Design review of a nanobody against a hemerythrin-like protein

The target was a hemerythrin-like domain-containing protein from Rhodospirillales, possibly a single domain of it.

Target sequence: MIEINFPPLDSDHRFLMAMLDELARAAREGADANLLEDQSLEVTASLESHFAKEERMLEECLDAKRGQHMARHAELLDSMSAMNGAVLSALGPVGAYERVMSFANELALEVAAFDLEAAPGILALQKS

Starting nanobody, numbered sequentially along the chain: EVQLVESGGGLVQAGGSLRLSCVASGIKKSHRRQAWYRQPPGNERDWVATIYYRITFYADSVKGRFTVSRDNAKNTLYLQMNSLEPEDTATYYCWDHRGKIWGQGTLVTVSS

In silico complex, binder last:
């Protein structure tokens, strides 16, 4: 099977944050549960794919903290899955906005940890 | 369930333009993360552009020359390709991220 080249990691991180901003905006504006569900499914699919790519890279470079990152990825996926359209709708516009932004902050912390701990080794492998 | 059908490929001279379309069926009219990829003859399938709402990202090799867009009412993804170069010769595929499906591809040949 011919291998598919994915977007650069930095671009994909920014794309995920922009998708979360769009979900937060829709929630703040009082979007109905069906729209929030559709957007949540898009974020979940994107996050699953992004983490799978990062986990492959962590394995390839034999990163010493790869288990910690994989555990954080699982926690973030569980948290994202819990933010379905019904839950966000029940929280109301302000509560839903705050819930999405809280998740975005937690994801940003893992991105920062990944950048500090794993990305240099991964980038060195890609350039060599 | 979900099907993607690309069209608009063909033979074009260097410096020319083409507009590719990708019509989705089996998807309700909603905002989707979709992308264009291309596979040059004998090579890997390379990422070209991604769109979700008004958020777009492009590969460096096409930035400024290609524009991705979506018409949600028609469930159609577009790729406007300008200033085409022979290196743009490839089969172009659309990708629906949530459905995890590819279209059949449309061939673009850029002659010098």
């Amino acid at each position: 099977m011919i291998e598919i080249n994915f977007p650069p990691l930095d671009s994909d991180h920014r794309f995920l944050m922009a998708m979360l901003d769009e979900l937060a905006r829709a929630a703040r504006e009082g979007a109905d549960a069906n729209l929030l569900e559709d957007q949540s499914l898009e974020v979940t699919a994107s996050l699953e794919s992004h983490f799978a790519k990062e986990e492959r890279m962590l394995e390839e470079c034999l990163d010493a903290k790869r288990g910690q990152h994989m555990a954080r990825h699982a926690e973030l996926l569980d948290s994202m899955s819990a933010m379905n359209g019904a839950v966000l709708s029940a929280l109301g516009p302000v509560g839903a906005y705050e819930r999405v932004m809280s998740f975005a902050n937690e994801l940003a912390l893992e991105v920062a940890a990944f950048d500090l701990e794993a990305a240099p080794g991964i980038l060195a492998l890609q350039k060599s | 369930e979900v099907q993607l059908v690309e069209s608009g490929g063909g033979l074009v001279q260097a410096g020319g333009s083409l507009r590719l379309s990708c019509v989705a069926s089996g998807i309700k009219k909603s905002h989707r993360r979709q992308a264009w990829y291309r596979q040059p003859p004998g090579n890997e399938r390379d990422w070209v552009a991604t769109i979700y709402y008004r958020i777009t990202f492009y590969a460096d090799s096409v930035k400024g020359r290609f524009t991705v867009s979506r018409d949600n009412a028609k469930n159609t993804l577009y790729l406007q390709m300008n200033s085409l170069e022979p290196e743009d010769t490839a089969t172009y595929y659309c990708w629906d991220h949530r459905g995890k499906i590819w279209g059949q591809g449309t061939l673009v040949t850029v002659s010098s």

None of these binders was made or assayed, so every structure and binding effect below is a prediction.

The first step, p.Arg98Ile in the binder's CDR3, was predicted to bind far worse than the starting sequence. Arg98 had formed salt bridges with target Asp38 and Glu42, hydrogen-bonded to the Asp38 backbone and lain against Leu41 and Ala45. Isoleucine cannot pair with those acids, a likely reason the variant could not be placed reliably. The start remained the parent sequence.

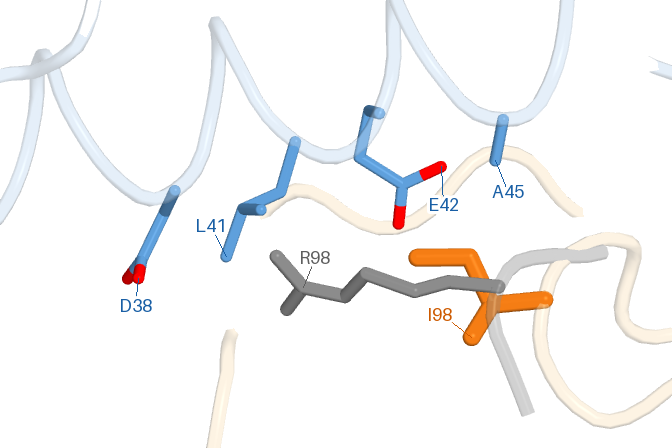
Binder p.Arg98Ile near target Asp38, Leu41, Glu42 and Ala45, with the old side chain gray, the new one orange and target residues blue. Throughout, dashed lines are the polar contacts of just the one model drawn; some don't hold up in repeat predictions, and the text doesn't count them.

With p.Tyr53Ile in CDR2, predicted affinity was higher. Tyrosine had touched target Glu22 and Gln39 and hydrogen-bonded to the latter, while isoleucine kept only the Glu22 contact. That hydrogen bond was apparently dispensable, though the contacts did not explain the gain. Ile53 entered the parent sequence.

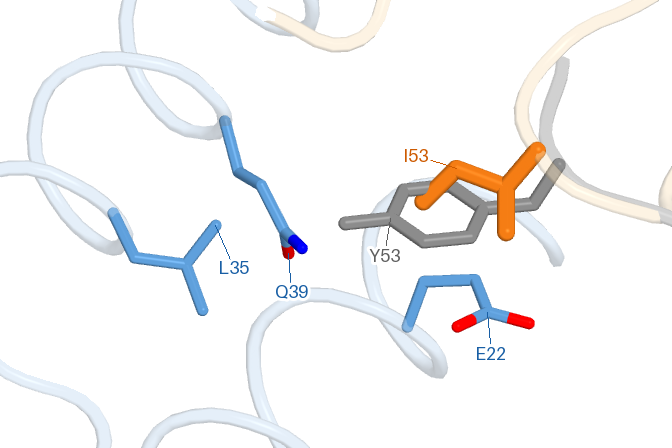
Binder p.Tyr53Ile with target Glu22, Leu35 and Gln39.

The CDR2 pair p.Tyr52Asn and p.Phe57Leu was expected to reduce affinity sharply. Binder Tyr52 had covered target Phe15, Met19 and Glu42, and binder Phe57 had rested against Ser11, Arg14 and Phe15. Removing both rings probably stripped cover from a hydrophobic patch, but no trustworthy complex emerged and the swaps could not be judged separately. Neither was kept.

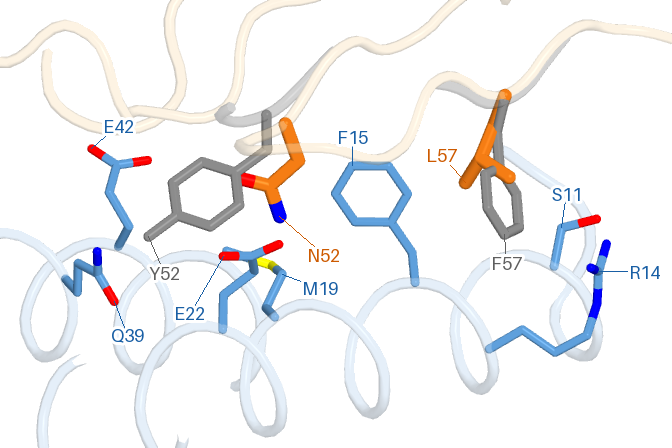
Binder p.Tyr52Asn and p.Phe57Leu overlaid on the parent's pose, near target Arg14, Phe15, Met19 and Glu42.

Combining p.His31Asn in CDR1 with p.His97Gln in CDR3 gave a design that was superior by the score. Binder His31 had made a backbone hydrogen bond with target Asp38, whereas Asn31 only grazed Asp38 and Glu42. Binder Gln97 kept histidine's contact with target Ser46 and hydrogen bond to Ser49, but lost its hold on Ala45. A flexible amide may suit these serines, yet the contacts offered no clear cause and neither swap could take sole credit. Both joined the parent sequence.

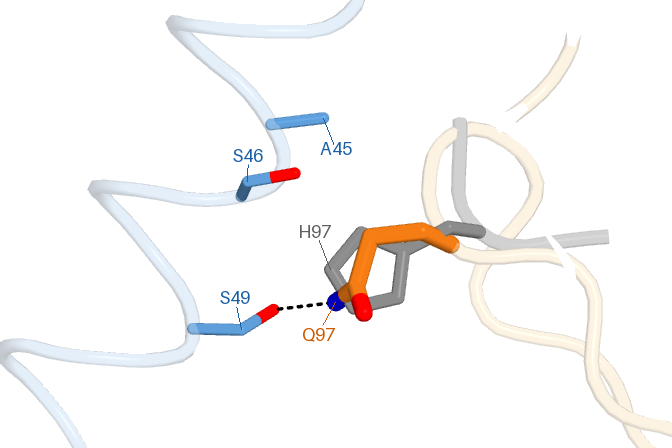
Binder p.His97Gln beside target Ala45, Ser46 and Ser49.

Predicted affinity was much lower with p.Arg32Ser in CDR1 and p.Ile53Met in CDR2. Binder Arg32 had formed a salt bridge with target Glu42, which serine scarcely reached, and Met53 leaned on target Gln39 instead of Glu22. Binder Arg33 also left target Met19, and Gln97 left Ser46 and Ser49, suggesting a wider shift of the loops. Both swaps were dropped.

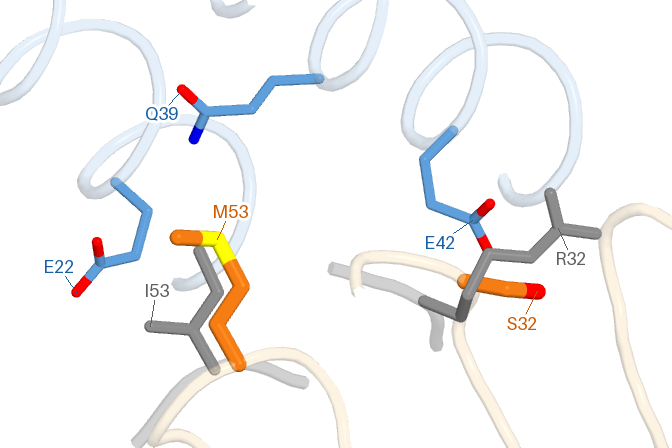
Binder p.Ile53Met and p.Arg32Ser with target Glu22, Gln39 and Glu42.

The step pairing p.Arg54Ser in CDR2 with p.Arg98Gly was predicted to bind far more weakly. Binder Arg54 had no persistent target contact, but glycine at 98 removed the side chain that bridged target Asp38 and Glu42. That was the likelier cause, although the variant had no dependable pose to confirm it. The parent sequence stood.

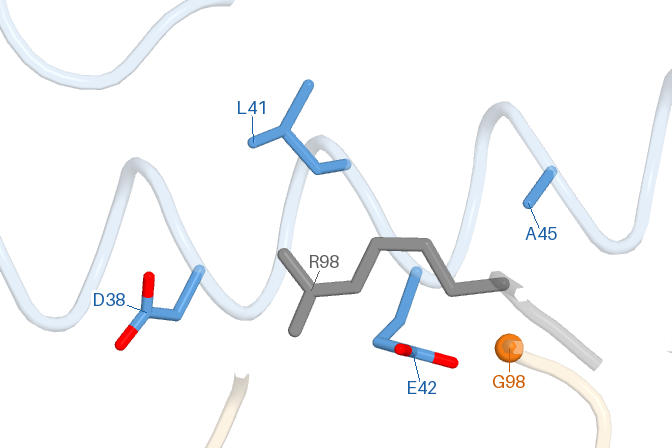
Binder p.Arg98Gly facing target Asp38, Leu41, Glu42 and Ala45.

On its own, p.Arg33Leu in CDR1 was far inferior by the score and was not adopted. Leucine preserved the contacts with target Phe15 and Met19 and the backbone hydrogen bond to Glu42, but gave up arginine's salt bridge to Asp12 and hydrogen bond to Ser46. Binder Arg32, Phe57 and Gln97 also lost their links to target Glu42, Ser11 and Ser49, respectively. A regained backbone bond between binder Asn31 and target Asp38 seemingly did not compensate in this setting.

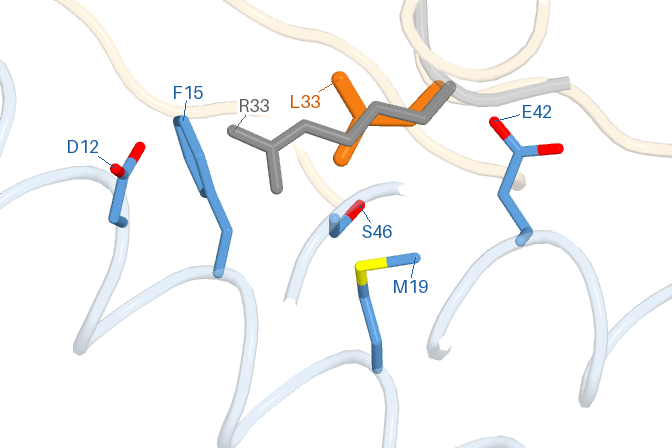
Binder p.Arg33Leu among target Asp12, Phe15, Met19, Glu42 and Ser46.

The CDR2 swap p.Thr50Ser left predicted affinity about the same. Either side chain touched target Phe15, so threonine's extra methyl group seemed to matter little. Binder Tyr37 picked up target Phe6, while binder Glu44 approached the like-charged target Glu3. The parent sequence kept Thr50.

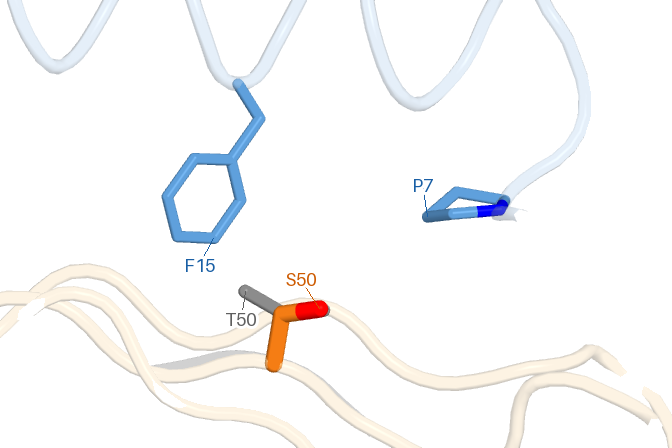
Binder p.Thr50Ser near target Pro7 and Phe15.

Together, p.Arg33Leu and p.Arg54Lys were predicted to bind worse. Binder Leu33 again lacked the bonds to target Asp12 and Ser46, and Lys54 sat near target Arg25, a potentially repulsive pairing. Binder Gln97 gained contact with target Ala45, but the contacts did not clearly explain why the drop was milder than with Leu33 alone. The pair was set aside.

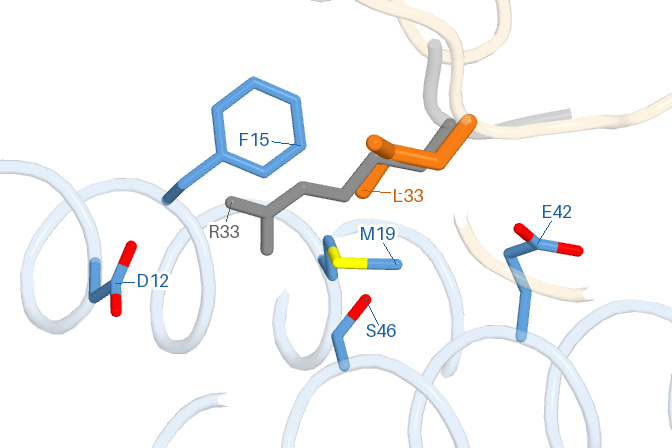
Binder p.Arg33Leu with target Asp12, Phe15, Met19, Glu42 and Ser46.

The combination of p.Thr50Ser and p.Tyr52Asn was expected to reduce affinity greatly. Both binder positions had touched target Phe15, and the variant found no convincing placement. Since Ser50 alone had been neutral, suspicion fell on Asn52, which is small and polar where tyrosine had offered a broad face to target Phe15 and Met19. Neither swap went forward.

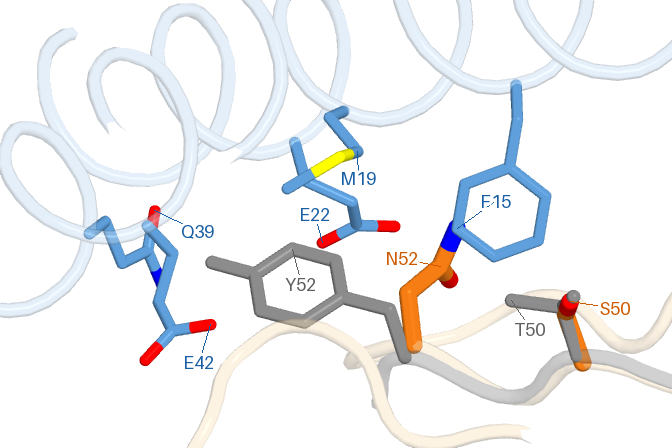
Binder p.Tyr52Asn and p.Thr50Ser superimposed on the parent's pose, near target Phe15, Met19 and Glu42.

With p.Ser30Ile and p.Arg33Gly in CDR1, the nanobody was predicted to bind much more weakly. Binder Ser30 had only brushed target Asp38, and isoleucine made no lasting contact. Gly33 held the backbone bond to target Glu42 but lost Asp12, Phe15, Met19 and Ser46, probably the larger cost. The parent sequence was unchanged.

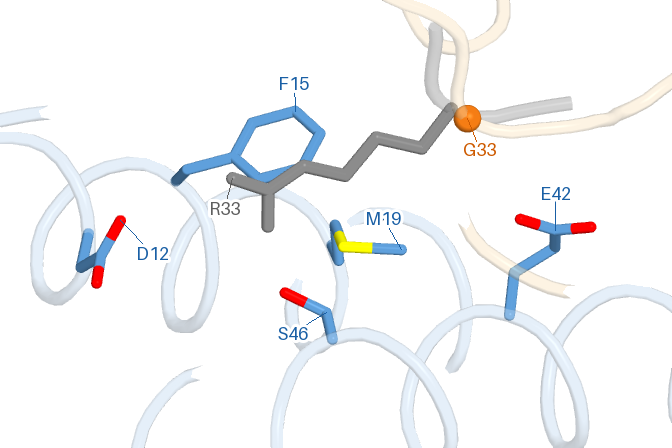
Binder p.Arg33Gly opposite target Asp12, Phe15, Met19, Glu42 and Ser46.

Introducing p.Arg33Tyr and p.Arg98Tyr made predicted affinity far lower. The binder arginines had paired with target Asp12 and with Asp38 and Glu42, respectively. Tyrosine offers bulk and a hydroxyl but no positive charge, which may be why the modelled binding mode became uncertain. Both were discarded.

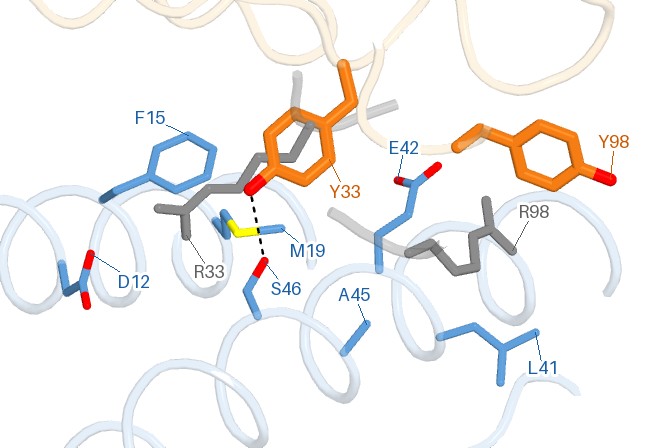
Binder p.Arg33Tyr and p.Arg98Tyr with target Asp12, Phe15, Met19, Glu42 and Ser46.

The swaps p.Ser30Asp and p.Arg98Leu were also far inferior by the score, and were not retained. The model gave no reliable geometry, but binder Leu98 could not reproduce the salt bridges to target Asp38 and Glu42. Binder Asp30 may have compounded this by adding negative charge where serine had skimmed target Asp38.

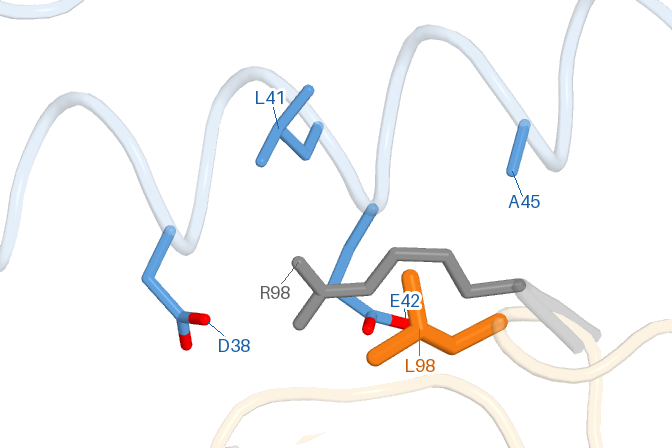
Binder p.Arg98Leu laid onto the parent's pose, beside target Asp38, Leu41, Glu42 and Ala45.

The single swap p.Tyr52Val was predicted to bind far worse, so Tyr52 stayed. The ring had spanned target Phe15, Met19 and Glu42, and without it no credible complex was obtained. Valine is hydrophobic but short, which suggested that this position needed reach or an aromatic face as well as nonpolar character.

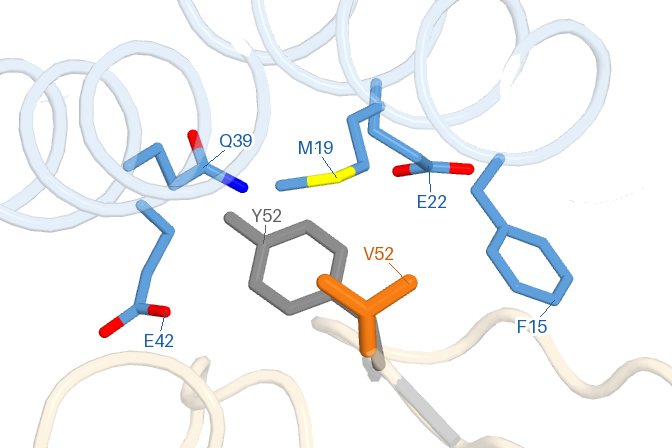
Binder p.Tyr52Val near target Phe15, Met19, Glu22, Gln39 and Glu42.

Pairing p.Arg33Leu with p.Phe57Asp was expected to enhance affinity, and both swaps passed into the parent sequence. Binder Leu33 lay against target Phe15, Met19 and Glu42 as before, still without the Asp12 salt bridge, and binder Arg32 again lost its bridge to Glu42. Binder Asp57 gave up phenylalanine's contact with target Arg14, stayed against Phe15 and formed a hydrogen bond to Ser11.

Because Leu33 alone had been strongly unfavorable in the same parent, Asp57 made the difference in this background. Its new hydrogen bond may have secured the edge of the patch, and its charge may have suited nearby target Arg14, although no salt bridge appeared. Asp57 was never tried alongside Arg33.

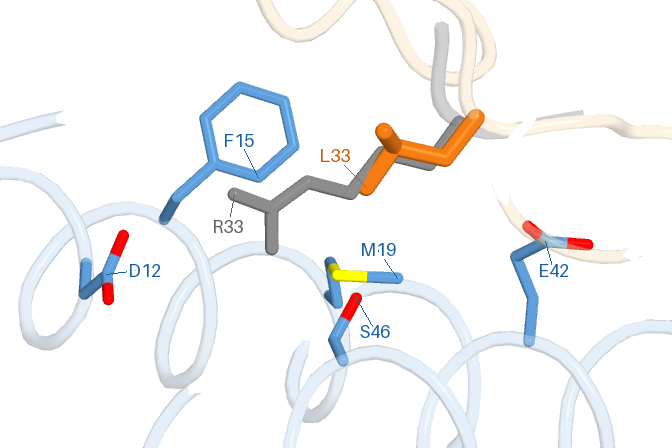
Binder p.Arg33Leu surrounded by target Asp12, Phe15, Met19, Glu42 and Ser46.

Predicted affinity was much lower for p.Tyr52Glu with p.Asp57Trp. Binder Glu52 put an acid where the ring had met target Phe15, Met19 and the acidic Glu42, while bulky Trp57 replaced the hydrogen-bond partner of target Ser11. Either could have hurt, and the pose was too uncertain to tell. The parent sequence was retained.

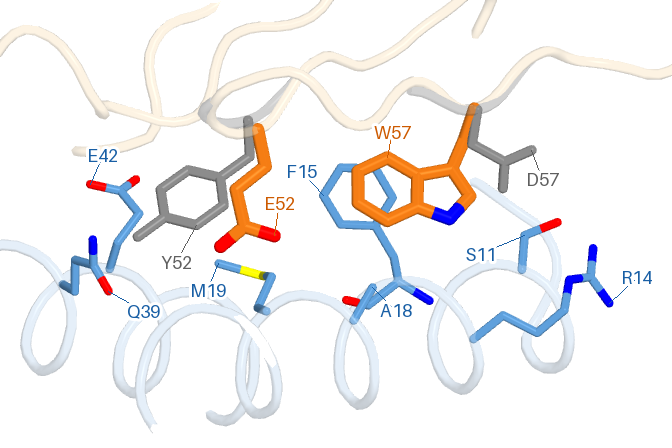
Binder p.Tyr52Glu and p.Asp57Trp overlaid on the parent's pose, near target Ser11, Arg14, Phe15, Met19 and Glu42.

The variant carrying p.Leu33Pro and p.Thr56Ile was predicted to bind far more weakly. Binder Pro33 still touched target Glu42 but lost Phe15 and Met19, along with the backbone hydrogen bond, which proline has no amide hydrogen to donate. In CDR2, Ile56 lost threonine's marginal contact with target Phe15. Binder Gln97 no longer hydrogen-bonded to target Glu42, and a new salt bridge from binder Lys29 to target Asp38 evidently fell short of offsetting the losses. Neither swap was kept.

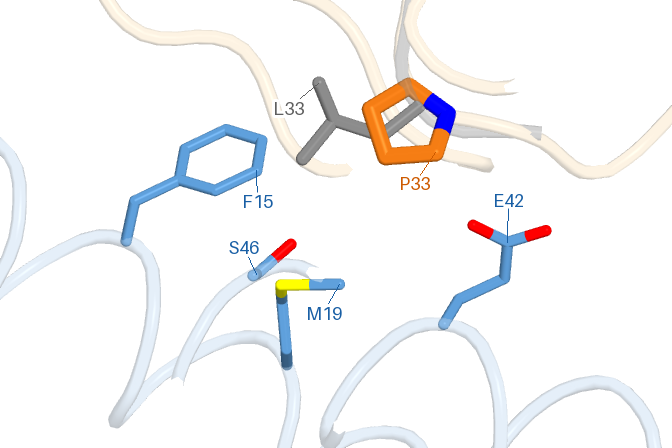
Binder p.Leu33Pro beside target Phe15, Met19, Glu42 and Ser46.

In CDR3, p.Gln97His with p.Arg98His was expected to reduce affinity substantially, and the pair was rejected. Binder Gln97 had by then been hydrogen-bonding to target Glu42 and Ser46, whereas histidine bonded to the Ala45 backbone. Binder His98 touched target Leu41 and Ala45 and hydrogen-bonded to Glu42, but formed neither of arginine's salt bridges. Being shorter and mostly uncharged, it was probably a poor substitute, even though binder Arg32 regained its bridge to target Glu42.

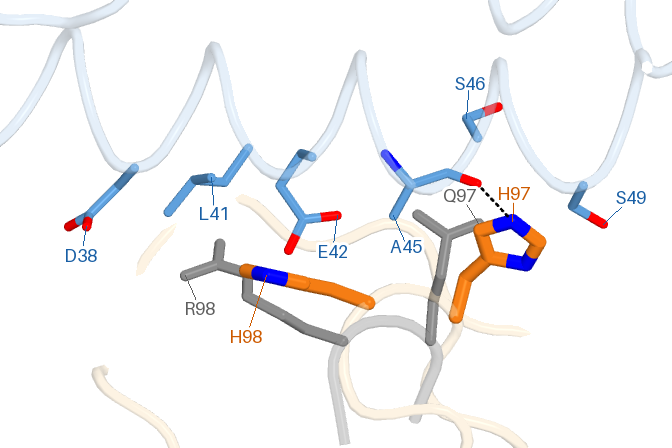
Binder p.Arg98His and p.Gln97His with target Asp38, Leu41, Glu42, Ala45, Ser46 and Ser49.

The best design carried p.His31Asn, p.Arg33Leu, p.Tyr53Ile, p.Phe57Asp and p.His97Gln. It was predicted to bind far better than the start, with a confidently modelled interface.

Final sequence: EVQLVESGGGLVQAGGSLRLSCVASGIKKSNRLQAWYRQPPGNERDWVATIYIRITDYADSVKGRFTVSRDNAKNTLYLQMNSLEPEDTATYYCWDQRGKIWGQGTLVTVSS

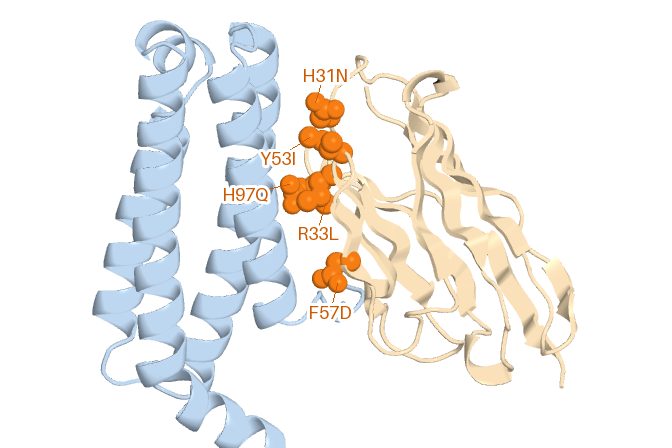
The whole final complex, with the target pale blue, the binder pale orange and side chains that differ from the start as orange spheres.

For this target, the predictions favored a long, positively charged side chain at binder position 98, where arginine met the helical Asp38 and Glu42, and a large aromatic at 52, where tyrosine covered Phe15 and Met19. Every variant that replaced either residue was predicted to bind far worse. Binder position 33 appeared to need a side chain reaching the same hydrophobic patch and a backbone free to hydrogen-bond to target Glu42. Arginine served there, and leucine was favored only in company with Asp57.

Around that core, the predictions favored binder Asp57 bonding to target Ser11, Ile53 against Glu22, and the pair of Asn31 near Asp38 and Gln97 near Glu42 and Ser46. Binder position 50 accepted threonine or serine. Framework residues Tyr37, Glu44 to Trp47 and Trp102 held the target's N-terminal loop from Ile2 to Pro8, partly through backbone hydrogen bonds, but were never varied. The changes to avoid, by these predictions, were losing the charge at binder position 98, placing small or acidic residues at 52, and putting glycine or proline at 33.